Reading swaps in a minibinder against CcmA

The target is the bacterial cell shape determination protein CcmA, or possibly one domain of it. Its site is a run of strands and loops with a short stretch of helix, mixing hydrophobic, polar and acidic side chains.

Target sequence: MNEEETEEDLSIPEETYETAAAPAAASKIDTSIFEENKKMSEEIEFDINDGPATDESSVITQGMTITGDITSEGSLDVIGTIQGNIAIRGKLTISGTINGDSKAGEIFADSAKITGEVCSSGSVKIGQASVILGNVSGTSAVIAGAVKGDIDVHGPVILDTSAIVMGDIKSKSVQINNGAVIEGHCSQCYADVSPTSFFQELKE

Starting binder, 72 residues: SPSRSRTVSVYRDDDDPNTFRFSITRNGRDVLAFRMKGEQALRNADGLRQLLAPYIGDKADEIVEFIRARLQ

Structure prediction before any mutation:
């Protein structure tokens, strides 16, 4: 008989098996402990002690869907779908779909579909095939795609030839290239010259 | 030199048992955090690996297997 037990192994008769019949206390396996251990294994956790993370740049590939907020200290390239809010310290490049608000140091939308606010602490570039349903803000913007919402840029805004904008534009300067289409009000309210003040000073 | 250690945690969402939460922190701050349905994670395991690899390298494979074991 194999000293080693294999409690289910009928081919190795361990004669004394109270085995089977091992003392009830000794052979008793508490399934509640087993169930609790299974619950406790519902989380995986690592500590990674590698050298400096010098390039935190990630891609959300086509076919991926992220539900909820995504935050990153690096840059992110979104080809897939995000249903939730994005907060990126670096550059956010989008060619997929976003349903939620986006915040980044720099935003480039190329063939993107975005429903929500687009907020850059720096530049925003919206390529020709992109569609934004929401407000756009930043310190500069070049728009060749479609935006339905208000544009609030503390700096220059360029509406390129293919741009379609439905909403109001607030900027320091605005350039509208031949072919761009606008339905809304443009105000260069961040310019150094105040038309209102200029004409008010012409009164007594 | 500052600590480069990162803690990675993956677990089921409290409100949707088919959704997993992913959290990567460094020095107590979120470096990457998101949620993803487990079936979508398995269907696009290569994409999940590419998303996580800059932070955890080959450990991404262990996360895929963790999710697979829990979806039956």

Every structure and outcome here is computed from a model of the interface, and none is measured. Swaps always name binder residues. Each step alters the running best, at first the starting binder, and is compared with it.

1. Val8, in the binder's first strand, pairs backbones with target Phe46 and rests against its side chain. What does V8I do? Prediction: The swap is predicted to be harmless, with no real gain, and the running best stays. Ile8 keeps both interactions. The position seems to have room for a slightly larger hydrophobic side chain but little use for it.

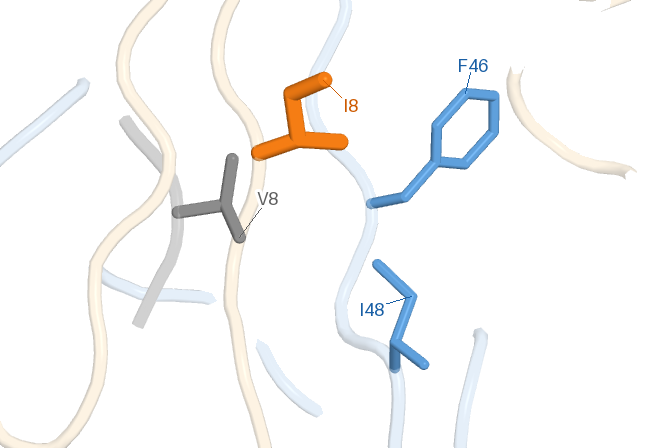
V8I beside target Phe46 and Ile48, with the old side chain gray, the new one orange and target residues blue, as in all the close-ups. Dashes in these pictures mark polar contacts in a single prediction; a bond that most other predictions lack is treated as absent in the text.

2. In the binder's third strand, Leu32 lies against target Ile70, while Arg35 touches and hydrogen-bonds to target Thr67. How does L32M/R35H fare? Prediction: Modelled binding is about the same, so neither swap is kept. Met32 still meets Ile70, and His35 preserves the Thr67 contacts. Methionine, being hydrophobic and similar in size, plausibly stands in for leucine.

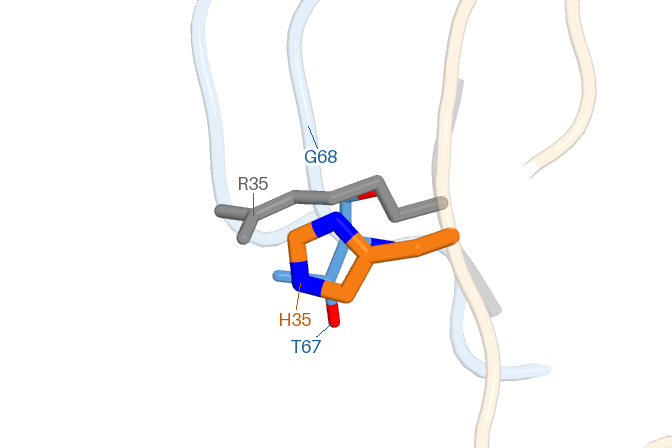
R35H with target Thr67 and Gly68.

3. Ser5, in a binder loop, only grazes target Ile48 and Asn49. What follows from S5E? Prediction: The change is predicted to be neutral and is dropped. Glu5 leans on Asn49 but brings its negative charge near target Asp47. The added contact and the repulsion may cancel, or both may matter little.

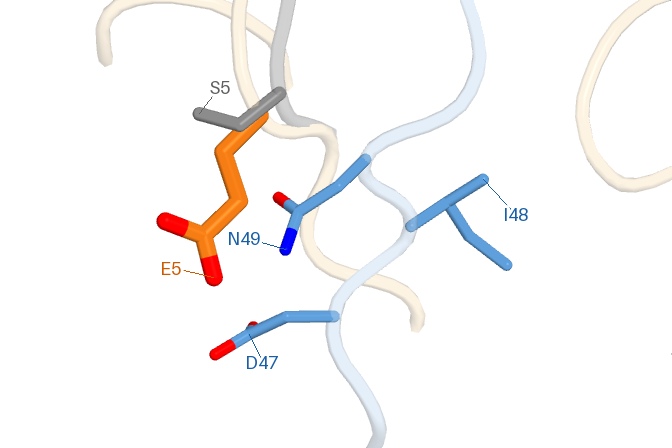
S5E near target Asp47, Ile48 and Asn49, with the old binder overlaid on the new pose.

4. Binder Leu32 sits against target Ile70. What happens with L32N? Prediction: This variant is predicted to bind more weakly and is set aside. The model cannot place it reliably, so its contacts are unknown. Asparagine is close to leucine in size but polar, which suggests that this spot favors the hydrophobic character that leucine and methionine share.

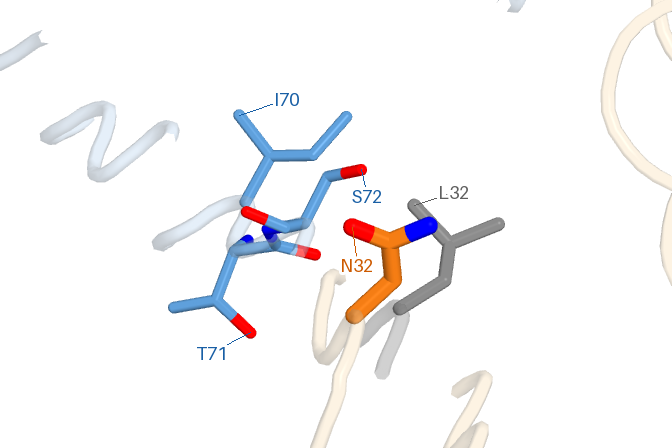
L32N overlaid on the earlier pose, with target Ile70, Thr71 and Ser72.

5. Binder Arg35 hydrogen-bonds to the backbone of target Thr67, and Arg70, in the binder's third helix, to that of target Ser41. What is the effect of R35Y/R70Y? Prediction: The pair is predicted to be harmful, and the running best stands. Tyr35 keeps the backbone pairing and touches Thr67 and Gly68, while Tyr70 lies on target Glu42. Both side-chain hydrogen bonds vanish, and binder Leu32 and Phe34 lose contact with target Ile70. Removing positive charge beside an acidic surface may also hurt, but neither swap can be singled out.

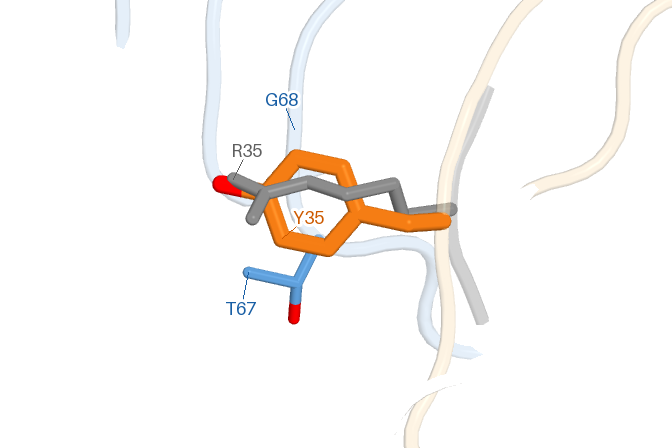
R35Y with target Thr67 and Gly68.

6. Met36, in the binder's third strand, rests on target Met64, and Ile63, in its third helix, on target Phe46. How does M36N/I63T compare? Prediction: Tighter binding is predicted, and this becomes the running best. Asn36 hydrogen-bonds to the backbone of target Thr65 and Thr67 and touches Ile66, whereas Thr63 hardly reaches Phe46. An amide can both donate and accept hydrogen bonds, which suits exposed backbone, though the two swaps share the credit. Elsewhere, binder Asp30 gains backbone pairing with target Glu73, and Leu32 leaves target Ile70.

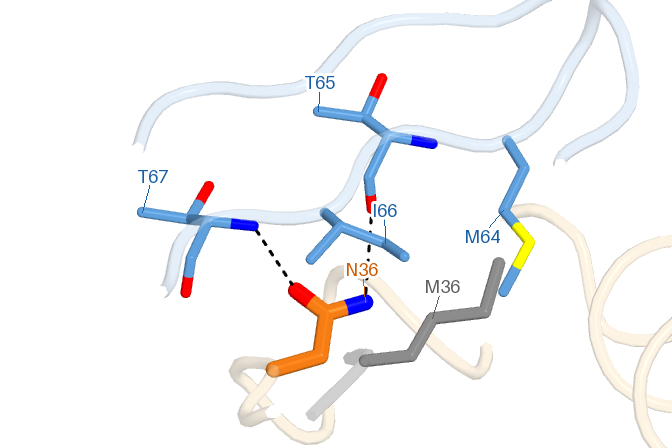
M36N with target Met64, Thr65, Ile66 and Thr67.

7. Arg6, in the binder's first strand, pairs backbones with target Ile48 and lies along it. Leu51, in the binder's second helix, contacts target Ile60 and Met64. What comes of R6S/L51Y? Prediction: The variant is predicted to bind far more weakly and is discarded. Ser6 keeps only the backbone pairing. Tyr51 retains its neighbors and adds target Val59, but binder Asn44 and Leu48 lose their contacts with target Gly63 and Met64. The bulky ring may disturb this patch, serine may be too short to cover Ile48, or both.

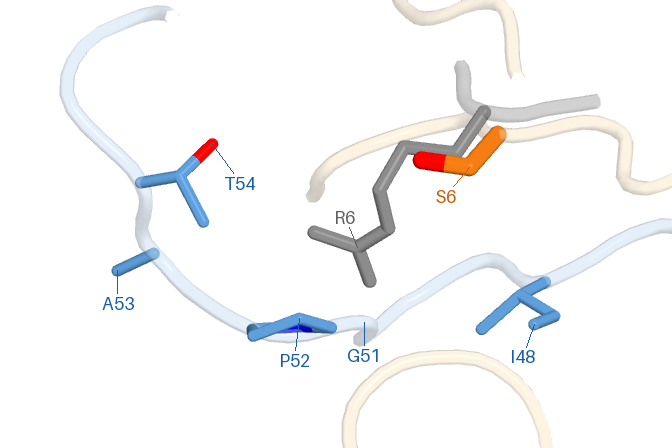
R6S with target Ile48 and residues Gly51 to Thr54.

8. Val10, in the binder's first strand, pairs with and nestles against target Ile44. Phe34, in its third strand, covers target Ile66 and Ile70. What does V10Y/F34N do? Prediction: It is predicted to be very harmful and is not kept. No dependable pose emerges. Tyrosine may crowd a space suited to valine, and asparagine would make a poor partner for isoleucines, but their effects cannot be separated.

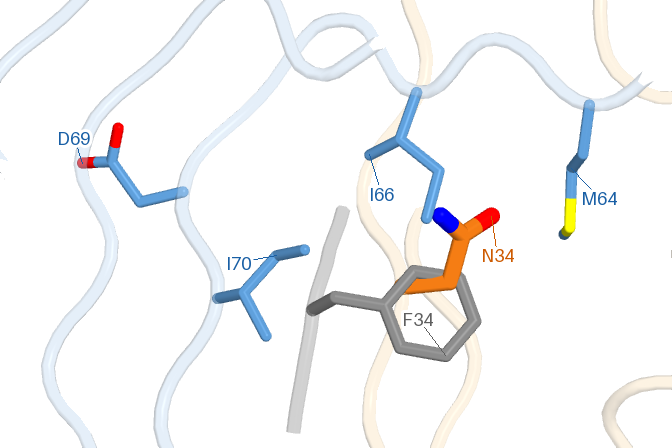
F34N overlaid on the earlier pose, with target Met64, Ile66, Asp69 and Ile70.

9. Binder Asn36 bonds to the backbone of target Thr65 and Thr67 and touches Ile66. What is the result of N36S? Prediction: Binding is expected to weaken, so asparagine stays. Ser36 makes only faint contact with those residues, and the hydrogen bonds are gone. This single swap suggests that polarity is not enough: the side chain probably needs the reach and bonding geometry of the amide.

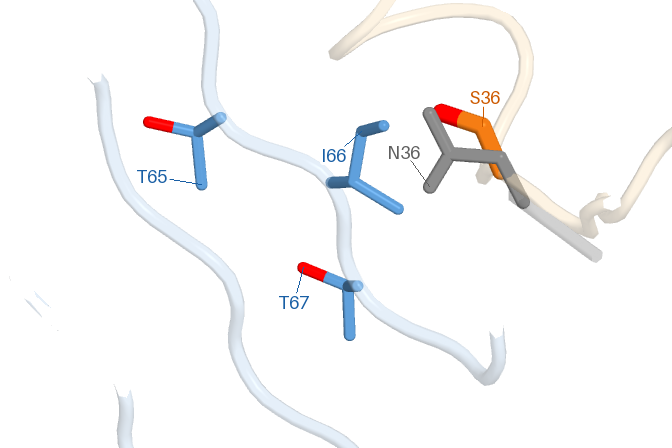
N36S with target Thr65, Ile66 and Thr67.

10. Ser9, in the binder's first strand, brushes target Glu43, Ile44 and Glu45, while binder Asn36 links the backbone of target Thr65 and Thr67. How does S9E/N36H turn out? Prediction: Much weaker binding is predicted, and both swaps are dropped. The pose shifts, with Glu9 close to the like charges of Glu43 and Glu45. His36 touches target Met64 and Ile66 and bonds to Thr65, but not to Thr67. Repulsion and the lost hydrogen bond are both plausible causes.

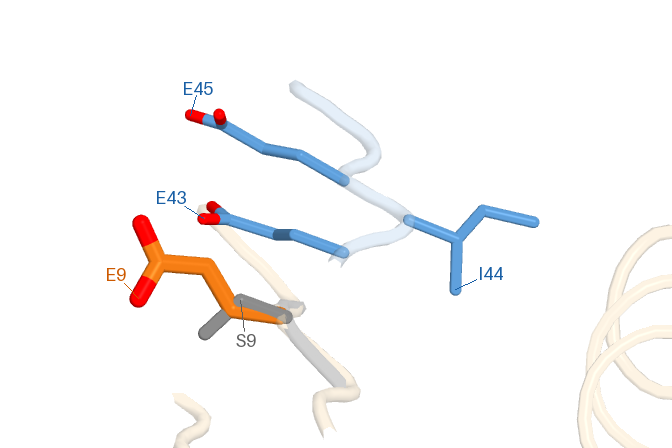
S9E near target Glu43, Ile44 and Glu45, with the old binder overlaid on the new pose.

11. Arg4, in a binder loop, skims target Ile48, Asn49 and Gly51, and binder Leu32 now rests on target Ser58. What about R4W/L32Y? Prediction: The pair is predicted to be strongly harmful, leaving the running best in place. The model settles on no trustworthy pose, so contacts cannot explain the loss. Tyrosine may be too bulky for position 32, although tryptophan could also contribute.

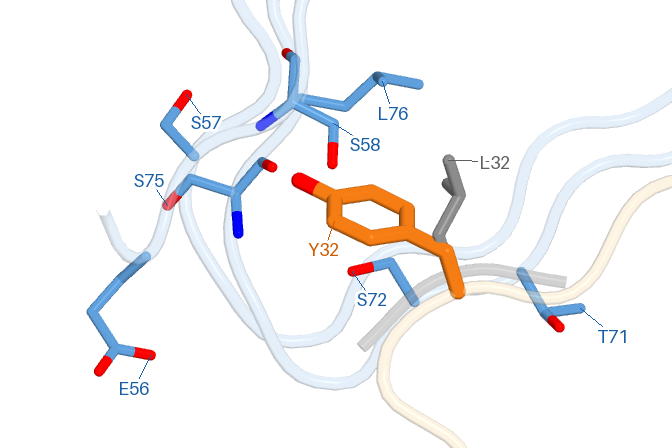
L32Y overlaid on the earlier pose, with target residues including Ser58, Thr71, Ser72 and Leu76.

12. Arg26, in the binder's second strand, forms a salt bridge with target Glu56 and hydrogen-bonds to Thr54 and Asp55. Binder Leu32 touches target Ser58. What follows from R26S/L32T? Prediction: This variant is predicted to bind much more weakly and is abandoned. Its placement is uncertain. Serine cannot form the salt bridge, and threonine offers less hydrophobic surface than leucine, so either could be responsible.

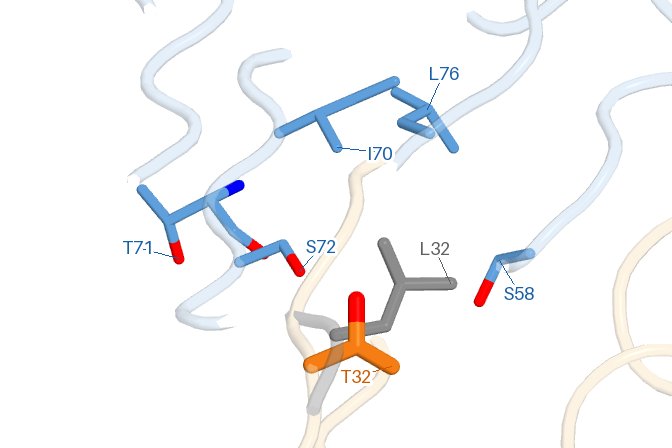
L32T overlaid on the earlier pose, with target Ser58, Ile70, Thr71, Ser72 and Leu76.

13. Asp30, in the binder's third strand, pairs backbones with target Glu73 and lies against it, with their negative charges close together. What does D30N do? Prediction: The swap is predicted to be helpful and joins the running best. Asn30 keeps the pairing and adds hydrogen bonds to Glu73 and target Thr71. The likely reason is that asparagine preserves the shape of aspartate while removing the repulsion and supplying a hydrogen-bond donor.

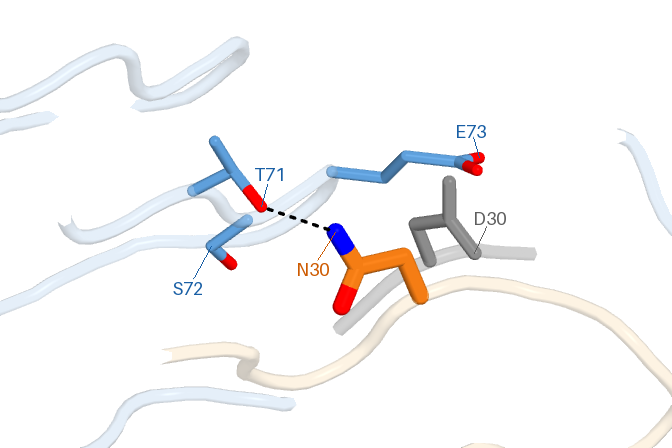
D30N with target Thr71, Ser72 and Glu73.

14. Val31, in the binder's third strand, hydrogen-bonds through its backbone to target Ser72. Gln40, in its first helix, touches target Thr65 and hydrogen-bonds to Thr67. How does V31L/Q40E fare? Prediction: The design is predicted to bind more tightly, and both swaps are carried forward. Leu31 keeps the Ser72 bond, while Glu40 stays on Thr65 but loses the bonds to Thr67. These contacts do not explain the gain, and neither swap is tested alone.

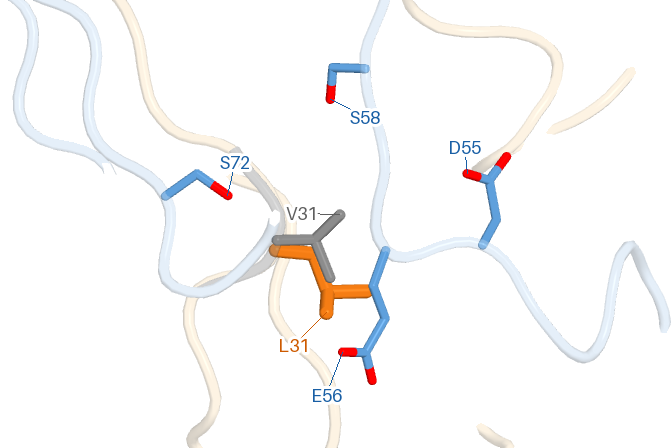
V31L with target Asp55, Glu56, Ser58 and Ser72.

15. Binder Val10 sits against target Ile44, pairing with its backbone, and binder Leu32 meets target Ser58. What happens with V10R/L32S? Prediction: A large loss of binding is predicted, so the running best holds. No reliable pose is found. Arginine puts a long, charged chain opposite a hydrophobic partner, and serine removes most of leucine's bulk. Both fit the earlier results at these positions, though neither is isolated.

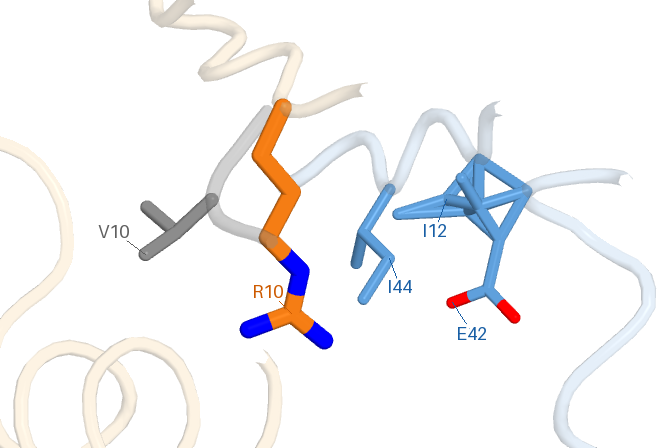
V10R with target Ile12, Glu42 and Ile44.

16. Tyr11, in the binder's first strand, lies against target Glu43. What is the effect of Y11R? Prediction: Computed binding is essentially unchanged, and tyrosine stays. Arg11 also lies against Glu43 but forms no salt bridge. Placing an opposite charge nearby evidently does not guarantee a gain.

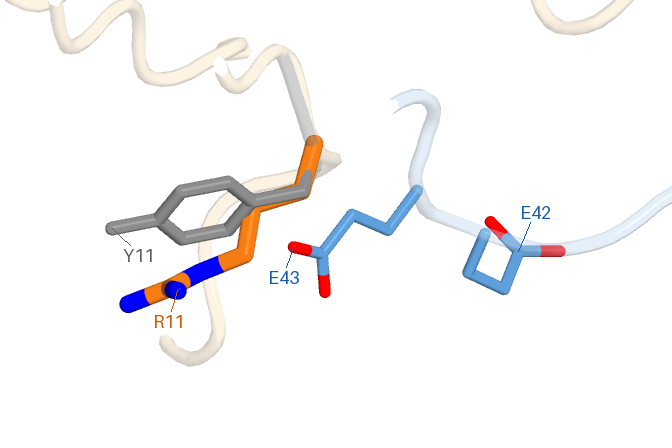
Y11R near target Glu42 and Glu43, with the old binder overlaid on the new pose.

17. Binder Phe34 covers target Ile66 and Ile70, and binder Asn36 bonds to the backbone of target Thr65 and Thr67. What comes of F34Q/N36F? Prediction: The pair is predicted to be severely harmful and is not adopted. The model gives no dependable pose. Glutamine puts a polar group by the isoleucines, while phenylalanine has no side-chain group to make the hydrogen bonds, so both probably suit their surroundings poorly.

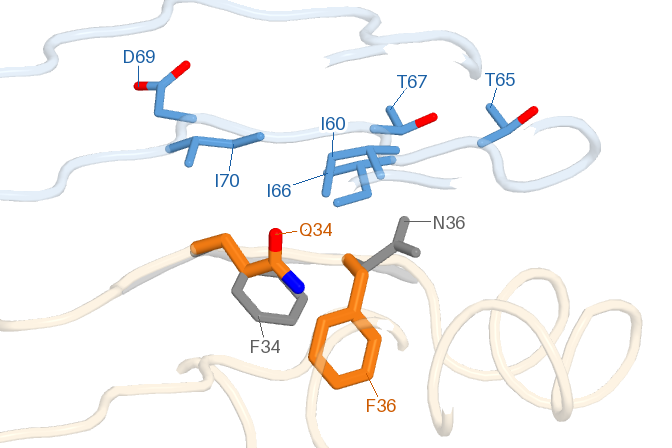
F34Q/N36F overlaid on the earlier pose, with target Ile60, Thr65, Ile66, Thr67, Asp69 and Ile70.

The overall best design comes from step 14 and carries D30N/V31L/M36N/Q40E/I63T. It is predicted to bind far more tightly than the starting binder, and its interface is modelled with confidence.

Final sequence: SPSRSRTVSVYRDDDDPNTFRFSITRNGRNLLAFRNKGEEALRNADGLRQLLAPYIGDKADETVEFIRARLQ

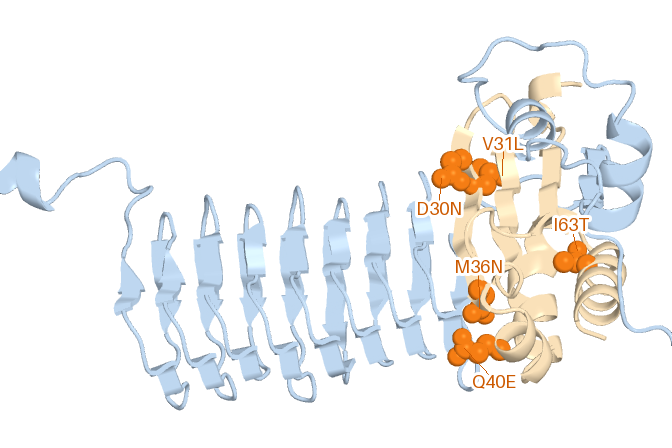
The whole final complex, with the target pale blue, the binder pale orange and the side chains that differ from the start as orange spheres.

What does this target want from a binder? The predictions favor backbone pairing along two binder strands: the first against target Ile44, Phe46 and Ile48, and the third against target Asp69, Thr71 and Glu73. They favor hydrophobic side chains alongside, with valine or isoleucine at binder position 8 and leucine or methionine at 32. Binder Val10, Phe34 and Leu51 also appear worth keeping, though they change only in paired swaps.

Among polar positions, the predictions favor asparagine at 30, where a neutral amide suits target Glu73, and at 36, where it reaches the backbone of target Thr65 and Thr67. The best design also keeps binder Arg12, Arg26, Arg29 and Arg35 in salt bridges with the target's acidic residues. Binder positions 5 and 11 tolerate the swaps tried.

The predictions argue against polar or bulky replacements at binder positions 10, 32 and 34, against shortening Asn36, and against an acid beside target Glu73 or, less certainly, beside Glu43 and Glu45.